The target is a sialidase domain-containing protein from Dikarya.

Target sequence: MFGPNVFAACLALASSISFGHTAPAVGAAVEARAVADHVVTKQTIFYPPTSYKTPRTLYGRTAQLADGTLLATWENYSPEPPMVYFPIYKSSDKGQTWTSFSTVTDQVNGWGLRWEPFLYVLPQAIGSLPKGTILCAGLSVPDDLSHTKIDLYASKDNGATWSFVSSIAEGGVAISTNGYTPVWEPFLMVYKNQLVAYYSDQRDPAHGQKLVHQVSSDAVNWGAVINDVAYPTYSQRPGMTTIAPLPNGQWIMTYEYGGGPNPKNAGYPVYYRISSSPLTFNSAPGQILNAGGTVPTSSPYVVWSPSGGVNGTIAVSANSSPEIFVNTKLGDPNSWVMYNTPQWGSYSRELRVMDNPDYLLIRYEVAELVGVYVEACV

Starting minibinder sequence: ETPEEVSDLEKLSDDTYRIGDRIFRAVPGSKFEPVGSHPHESLQALDEDGNEYIIAIVPGRNFLAPAPPA

The two are predicted to dock like this:
């Protein structure tokens, strides 16, 4: 019988903390000791039953409430009926222990909530949703895969109950082959009093896939579809937007870039863009993430931590390796450093800067957490 | 237009598959491989009459769908 296992914050964040000392590298050693004092080791949130279909669980996401409470969700491959849903697990001890708390269920389509959940705690009121409201965006997809909808749910009671808010986007058949028209992989943030939803979009016949956003001032009514990354060559296929603010007033977006230039000919190299506004990434150049000749691939996730010196630290995960990629120079292309972690590489690993910014939570899928990480990827 | 879940996908050779009584041949150069980083795989295939299909593996499940428009 296996105990719970939660992924610990790591000292992937370099810092130039001066403790009466000389060099920025010493700051990294000090942070390592501090992280060891507060590090949550590997913890399993949920062991899926053997009745679950492969990959049993996938696409883990978290939220951090104002009081430090953590919520976790994932793609839950439970037998149907009943329709699939997003479980909500809760930790009141910074990820050391987890309990089943609630579920987000399909209230409007009769399809289930199937793929790619995203959790977001509102930093301010949006429409009738007060500050601290927890949003869950995710895909409602019928069992026959005939439709995709990115639907928005909200909890006003710290994740205990959930209500449908709106449908952000609607697409067709949920097969990734270019020419089908799904919408998927949502990311949410607030910018200048608007809720912004970013997602991957295959509906435009000029592109196999492009990255887009829509804005809403009330979370109910959504504006026009605006391009963030739309390559002129049909088969060039950006995917999976994640975004972080930088302390200089700029914004970094990461994505995987199917067919992108890569010295190693990897399939889906990680690229990033830096823009003065998160609404204008389409005007910013794409840059490959290259750490001394290592280019990560597939399903990146980006965060920024104020830890790591005057510029803080950008941290990026990817599927291709257990490392994380850090940058203490505001995304300077020659300043990426690969940092080893005791974690495993996995698809779509979320990063989270904890309430103490010296700590980084890595949410990933491994054999114990998903029960089938290695087996599901076969 | 709607994908059909199939439970009887069988590989007969390097480029030939069977679903029930139907035979599908991979389009030259096509093989099961991911499209995007998603854990989905797909194959472009022709039935015996030359109609185009996608055979898709969506984690733990197999689907047959009419090929999207060119």
């Amino acid at each position: 019988m296996f105990g719970p296992n939660v992924f610990a914050a790591c000292l992937a964040l370099a810092s130039s903390i001066s403790f009466g000392h000389t060099a920025p590298a010493v700051g990294a050693a000090v942070e390592a000791r501090a992280v060891a004092d507060h590090v949550v080791t590997k913890q399993t949130i949920f062991y899926p039953p053997t009745s679950y279909k492969t990959p049993r669980t996938l696409y883990g996401r978290t939220a951090q409430l104002a009081d430090g409470t953590l919520l976790a969700t994932w793609e839950n491959y439970s037998p149907e009926p009943p329709m699939v849903y997003f479980p909500i697990y809760k930790s009141s001890d910074k990820g050391q222990t987890w309990t089943s708390f609630s579920t987000v269920t399909d209230q409007v389509n009769g399809w289930g909530l199937r793929w790619e959940p995203f959790l977001y705690v509102l930093p301010q009121a949006i429409g009738s949703l007060p500050k601290g409201t927890i949003l869950c965006a995710g895909l409602s997809v019928p069992d026959d895969l005939s439709h995709t909808k990115i639907d928005l749910y909200a909890s006003k009671d710290n994740g205990a109950t959930w209500s449908f808010v709106s449908s952000i986007a609607e697409g067709g058949v949920a097969i990734s082959t270019n020419g089908y028209t799904p919408v998927w992989e949502p990311f949410l943030m607030v910018y200048k009093n608007q809720l912004v939803a970013y997602y991957s979009d295959q509906r435009d016949p000029a592109h196999g896939q492009k990255l887009v956003h829509q804005v809403s001032s009330d979370a109910v009514n959504w504006g026009a579809v605006i391009n963030d990354v739309a390559y002129p060559t049909y088969s060039q296929r950006p995917g999976m937007t994640t975004i972080a603010p930088l302390p200089n007033g700029q914004w970094i977006m990461t994505y995987e870039y199917g067919g992108g230039p890569n010295p190693k000919n990897a399939g889906y190299p990680v690229y990033y863009r830096i823009s003065s506004s998160p609404l204008t990434f389409n005007s910013a150049p794409g840059q490959i993430l290259n750490a001394g000749g290592t280019v990560p691939t597939s399903s990146p996730y980006v965060v920024w931590s104020p830890s790591g010196g005057v510029n803080g630290t950008i941290a990026v995960s990817a599927n291709s390796s257990p490392e994380i990629f850090v940058n203490t120079k505001l995304g300077d292309p020659n300043s990426w450093v690969m940092y080893n972690t005791p974690q495993w590489g996995s698809y779509s690993r979320e990063l989270r800067v904890m309430d103490n910014p010296d700590y980084l939570l890595i949410r990933y899928e491994v054999a114990e957490l998903v029960g089938v990480y290695v087996e599901a990827c076969v | 237009e709607t994908p059909e879940e199939v439970s009887d996908l069988e590989k007969l050779s390097d480029d030939t598959y069977r679903i029930g009584d139907r035979i599908f041949r991979a389009v030259p150069g096509s093989k099961f491989e991911p499209v995007g980083s998603h854990p989905h795989e797909s194959l472009q295939a022709l039935d015996e009459d030359g109609n185009e299909y996608i055979i898709a593996i969506v984690p733990g499940r197999n689907f047959l769908a009419p090929a999207p428009p060119a």

All structures and binding effects described here are predicted by computation, not measured in a laboratory.

## Mutant 1: G60L and A65L

Binder G60, in a loop, only grazes the target's T54, while A65, on a strand, lies at the edge of target I175 and Y180. The mutant is predicted to bind worse, so the starting design stays. No reliable binding arrangement emerges. Either leucine may be too bulky, or the loop may need glycine's flexibility.

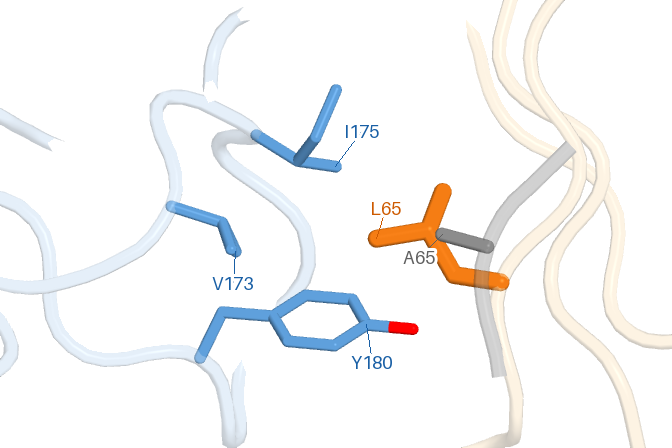
A65L beside target V173, I175 and Y180, with the old side chain gray, the new one orange and target residues blue. Only one of the repeated predictions is pictured each time, with dashes for its possible hydrogen bonds; the discussion ignores those that don't recur across predictions.

## Mutant 2: E1V and P39V

At the binder's N-terminus, E1 brushes target V173, and the loop residue P39 rests against target L58 and Y347. This pair ranks better and becomes the best design so far. V1 remains marginal, and V39 keeps only L58. Binder S37 loses a backbone hydrogen bond to target E256 but reaches Y347, and H40 gains target W184. Removing the proline may let the loop settle differently.

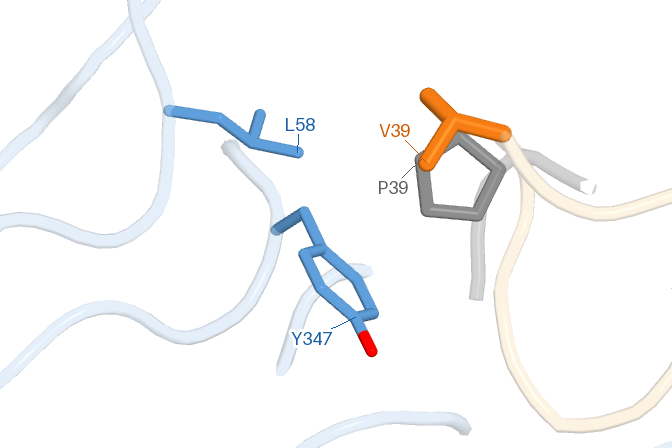
P39V with target L58 and Y347.

## Mutant 3: A56G and P66V

Both positions lie on binder strands: A56 sits against target I175, and the backbone of P66 hydrogen-bonds to target Y180. The substitutions are predicted to diminish binding sharply and are dropped. V66 keeps the hydrogen bond, but G56 has no lasting contact, and binder P3 and F63 leave target L145. Glycine probably costs both a hydrophobic contact and strand stability, though valine may share the blame.

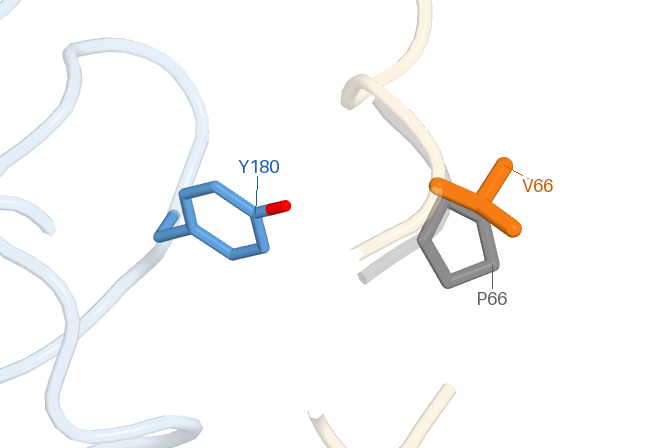
P66V next to target Y180.

## Mutant 4: E5D and P59N

Binder E5 lies near the similarly charged target D143, and loop residue P59 contacts target P55 and Y77. Predicted to bind better, this mutant takes over as the best design so far. N59 preserves both contacts, while the shorter D5 no longer sits near D143. Binder R61 also clears the target's positive K53 and R114, so reduced charge repulsion is a plausible explanation.

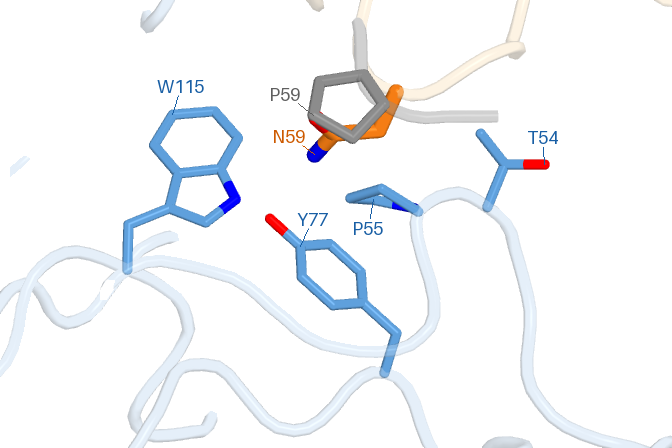
P59N among target T54, P55, Y77 and W115.

## Mutant 5: V35T and V39R

In the binder's loop, V35 packs against target S176 and hydrogen-bonds to it through the backbone, while V39 now touches target P55. The mutant ranks worse and is set aside. T35 hydrogen-bonds to S176 but loses the packing and the backbone bond. R39 leaves P55 for target Y347 and a hydrogen bond with N319, and binder H38 loses Y347. The new polar contacts apparently do not repay what is lost.

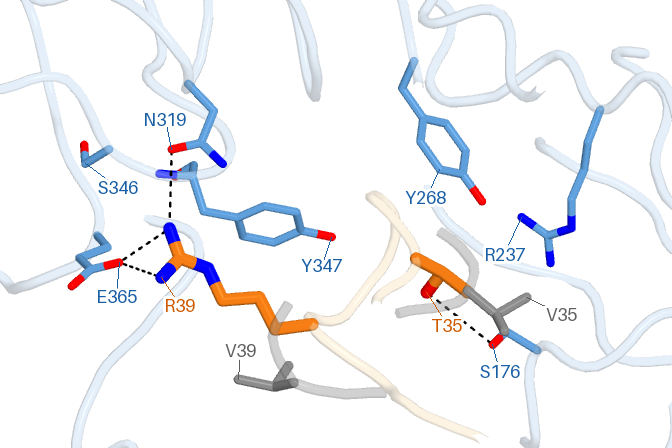
V35T and V39R with target S176, R237, Y268, N319, S346, Y347 and E365.

## Mutant 6: V58L and P66F

Binder V58 nestles against the target's hydrophobic W115 and L145, and P66 supplies the backbone bond to target Y180. Much worse binding is predicted, and neither substitution is kept. The model cannot place the binder with confidence. Both new side chains are larger, so crowding at either strand position is possible.

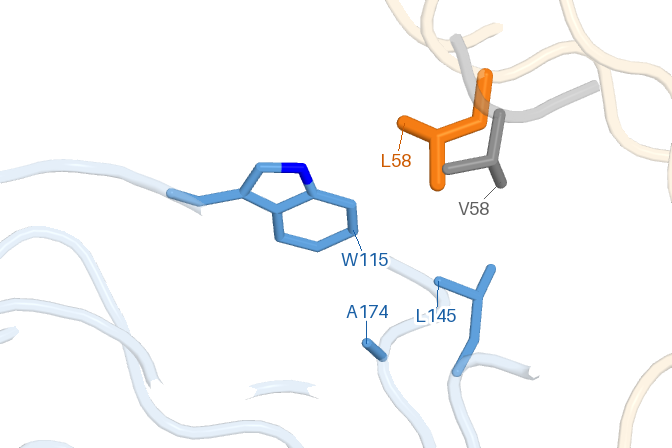
V58L near target W115, L145 and A174.

## Mutant 7: I54E and R61N

Binder I54 lies against target T177 and Y180. R61 forms a salt bridge with target D143 and also hydrogen-bonds to its backbone. This mutant ranks far worse and is discarded. Its position on the target is uncertain. Glutamate puts a charge against an aromatic surface, and asparagine cannot form the salt bridge; either could account for the result.

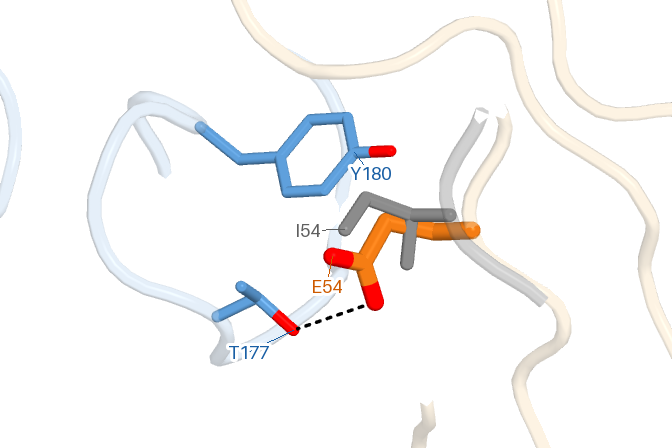
I54E facing target T177 and Y180.

## Mutant 8: G36M and I54V

The backbone of binder G36 hydrogen-bonds to target Y268, while I54 covers target T177 and Y180. Together the substitutions are predicted to diminish binding, leaving the best design so far unchanged. V54 retains both contacts. M36 reaches target W184, but its backbone bonds to Y347 instead of Y268, and binder V35 loses its backbone bond to target S176. A displaced loop seems the likelier cause.

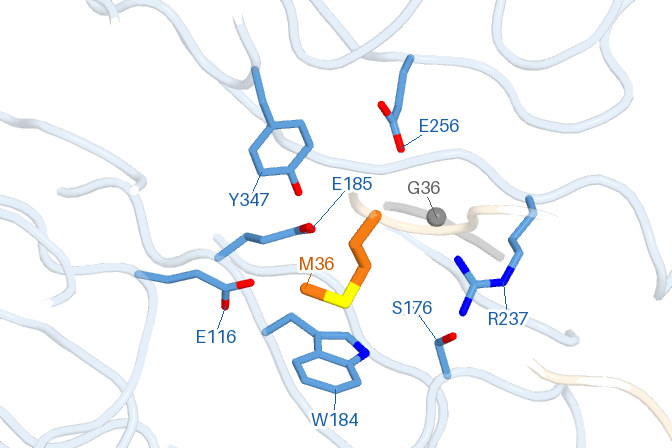
G36M with target E116, S176, W184, E185, R237, E256 and Y347.

## Mutant 9: G36N and V39A

Here the starting contacts are binder G36's backbone bond to target Y268 and V39's packing against target P55. The mutant is predicted to bind worse and is not carried forward. N36 keeps the Y268 bond and adds one to target S176, but binder V35 loses its own bond there. A39 seems too short to hold any contact, and binder S37 and H40 slip off target Y347 and W115, respectively.

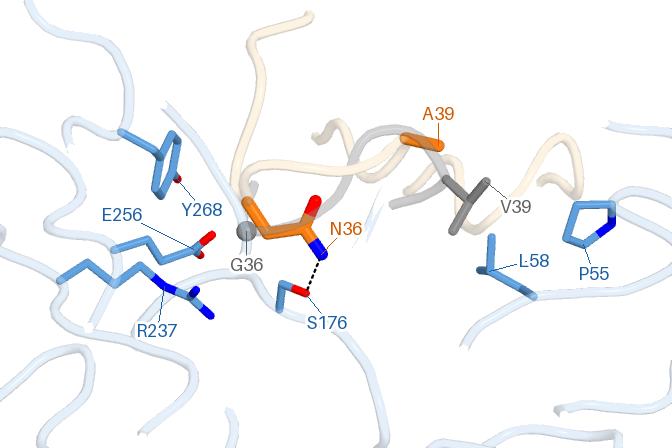
G36N and V39A with target P55, L58, S176, R237, E256 and Y268.

## Mutant 10: T2L and P66Q

Binder T2 touches target D144 and S146, and P66 is backbone-bonded to target Y180. The pair ranks far worse, so both are dropped. L2 keeps only S146, Q66 preserves the backbone bond, and binder A56 loses target I175. Leucine may suit this polar patch less well than threonine, but the modest contact changes do not fully explain so large a decline.

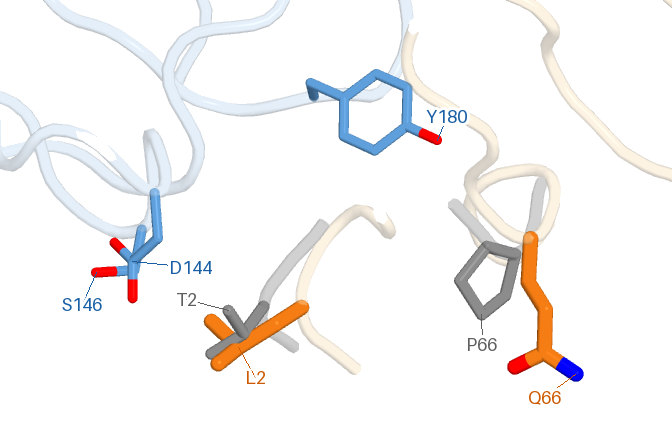
T2L and P66Q with target D144, S146 and Y180.

## Mutant 11: I54V and P66I

Both binder residues meet target Y180, I54 by packing that extends to T177 and P66 through its backbone. The combination is predicted to boost binding and becomes the best design so far. These contacts all persist, and binder P3 regains target S146, which explains little. Isoleucine favors strands and may complement the smaller valine. V54 also appears in mutant 8, which ranks worse, so neither substitution earns sole credit.

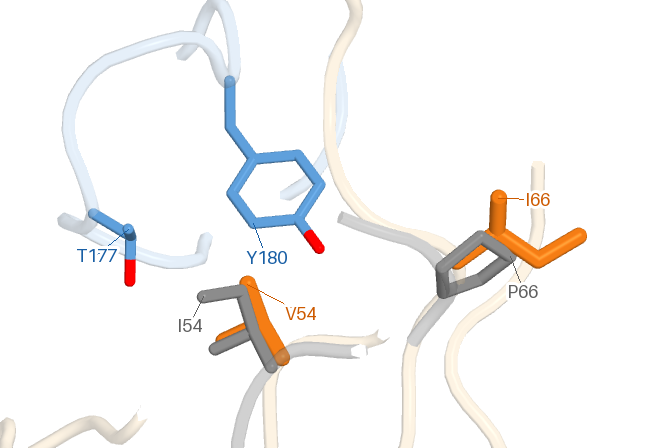
I54V and P66I beside target T177 and Y180.

## Mutant 12: P34K and A56P

Binder P34 makes only glancing contact with target Y268, and A56 sits against target I175. Worse binding is predicted, and the mutant is set aside. P56 still touches I175, and K34 forms a salt bridge with target E185. However, binder V35 and G36 lose their backbone bonds to target S176 and Y268. The salt bridge may pull the loop out of place, and proline may also strain the strand.

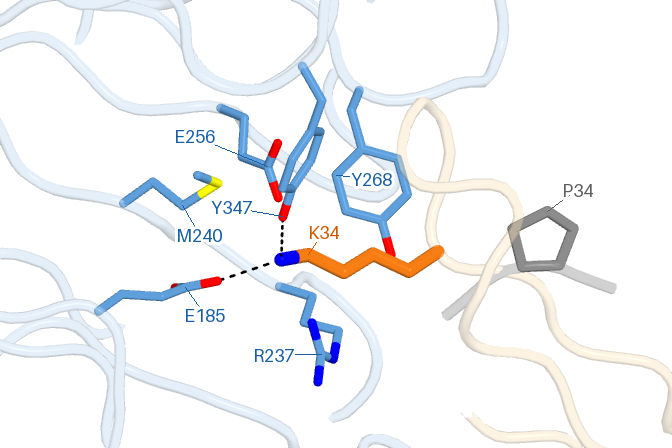
P34K with target E185, R237, M240, E256, Y268 and Y347.

## Mutant 13: S37W and H38M

These adjacent binder loop residues both lean on target Y347. The mutant ranks worse and is not kept. W37 holds Y347 and adds target N319, but M38 finds no stable partner, and binder V35 again loses its backbone bond to target S176. The extra bulk may shift the loop while the histidine's contact goes unreplaced.

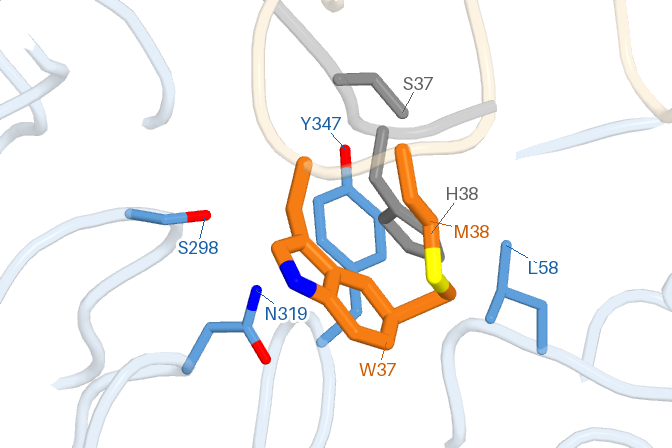
S37W and H38M near target L58, S298, N319 and Y347.

## Mutant 14: V54I and P68L

Binder V54 contacts target T177 and Y180, while P68, near the C-terminus, lies against target G179 and Y180. These substitutions are predicted to diminish binding greatly and are discarded. No dependable complex is obtained. Earlier designs accommodate I54, which casts suspicion on the loss of proline's compact ring, although I54 could also conflict with the binder's newer I66.

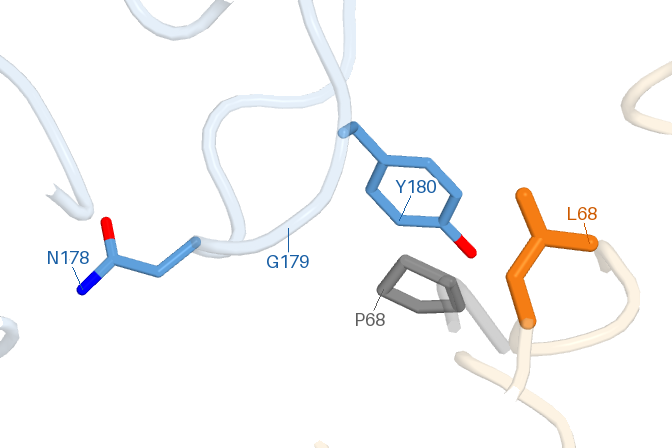
P68L with target N178, G179 and Y180, the mutant overlaid on the earlier design's pose.

## Mutant 15: V39I and N59A

By now binder V39 only skims target L58, while N59 rests against target P55 and Y77. This mutant is predicted to bind better and replaces the best design so far. I39 engages both P55 and L58, binder H38 gains L58, and H40 gains target S176. A59 keeps only faint contacts. The longer hydrophobic side chain at 39 probably fills this patch better, though its effect is not isolated.

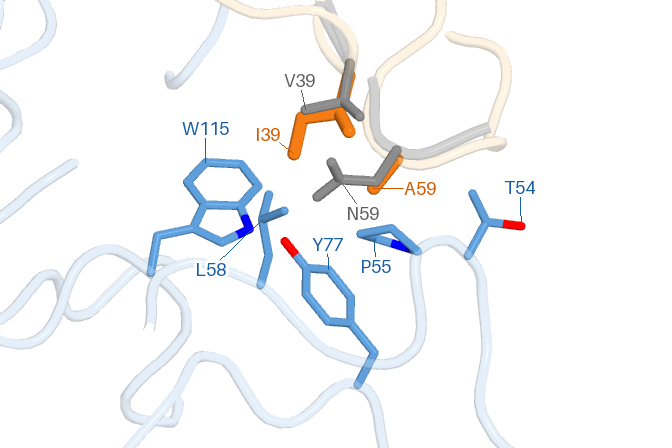
N59A and V39I with target T54, P55, L58, Y77 and W115.

## Mutant 16: G36K and A59I

Binder G36 holds its backbone bond to target Y268, and A59 lightly touches target T54, P55 and Y77. The mutant ranks far worse and is dropped. No trustworthy placement is found. As with methionine and asparagine, a side chain at 36 may disturb the loop, although isoleucine could also crowd position 59.

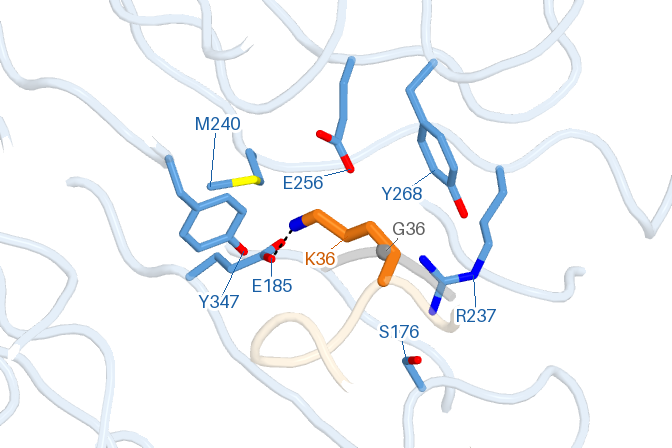
G36K with target S176, E185, R237, M240, E256, Y268 and Y347.

## What the target wants from a binder

The best design overall is mutant 15, which carries E1V, E5D, P39I, I54V, P59A and P66I. It ranks far better than the start, and its interface is predicted with confidence.

Final sequence: VTPEDVSDLEKLSDDTYRIGDRIFRAVPGSKFEPVGSHIHESLQALDEDGNEYVIAIVAGRNFLAIAPPA

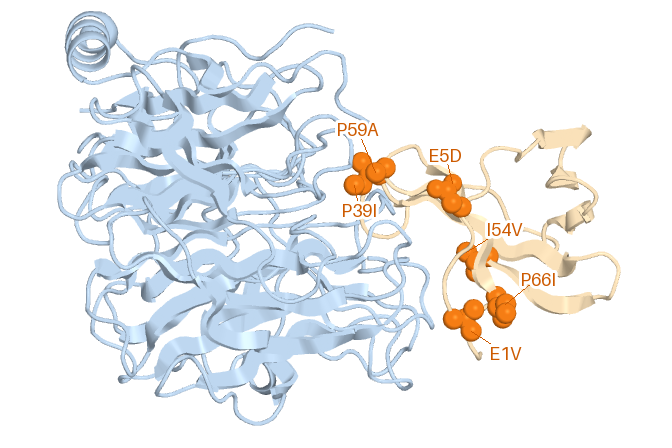
The final complex, with the target pale blue, the binder pale orange and side chains that differ from the start as orange spheres.

The predictions favor preserving the binder loop's backbone bonds, from V35 to target S176 and from G36 to target Y268. Every mutant with a substitution at 36 ranks worse, as does every one that loses the V35 bond, even when it gains a salt bridge or hydrogen bond. Further along, they favor keeping S37 and H38 against target Y347, H40 against W115 and W184, and a branched hydrophobic residue at 39 for P55 and L58.

On the binder's strands, the predictions favor modest nonpolar side chains: alanine at 56 for target I175, valine at 58 for W115 and L145, and V54 paired with I66 around Y180, where P68 also packs. The best design retains P3 and F63 on target L145, T2 on D144 and S146, and the hydrogen bond from S42 to T177. Near the target's acidic D143, the preference appears to be arginine at 61, with no binder carboxylate close by.

Because every substitution is tested in a pair, the warnings remain inferences. The predictions argue against added bulk at 36 or 58, a negative charge at 54, glycine or proline at 56, and new polar contacts made at the expense of the loop's backbone bonds.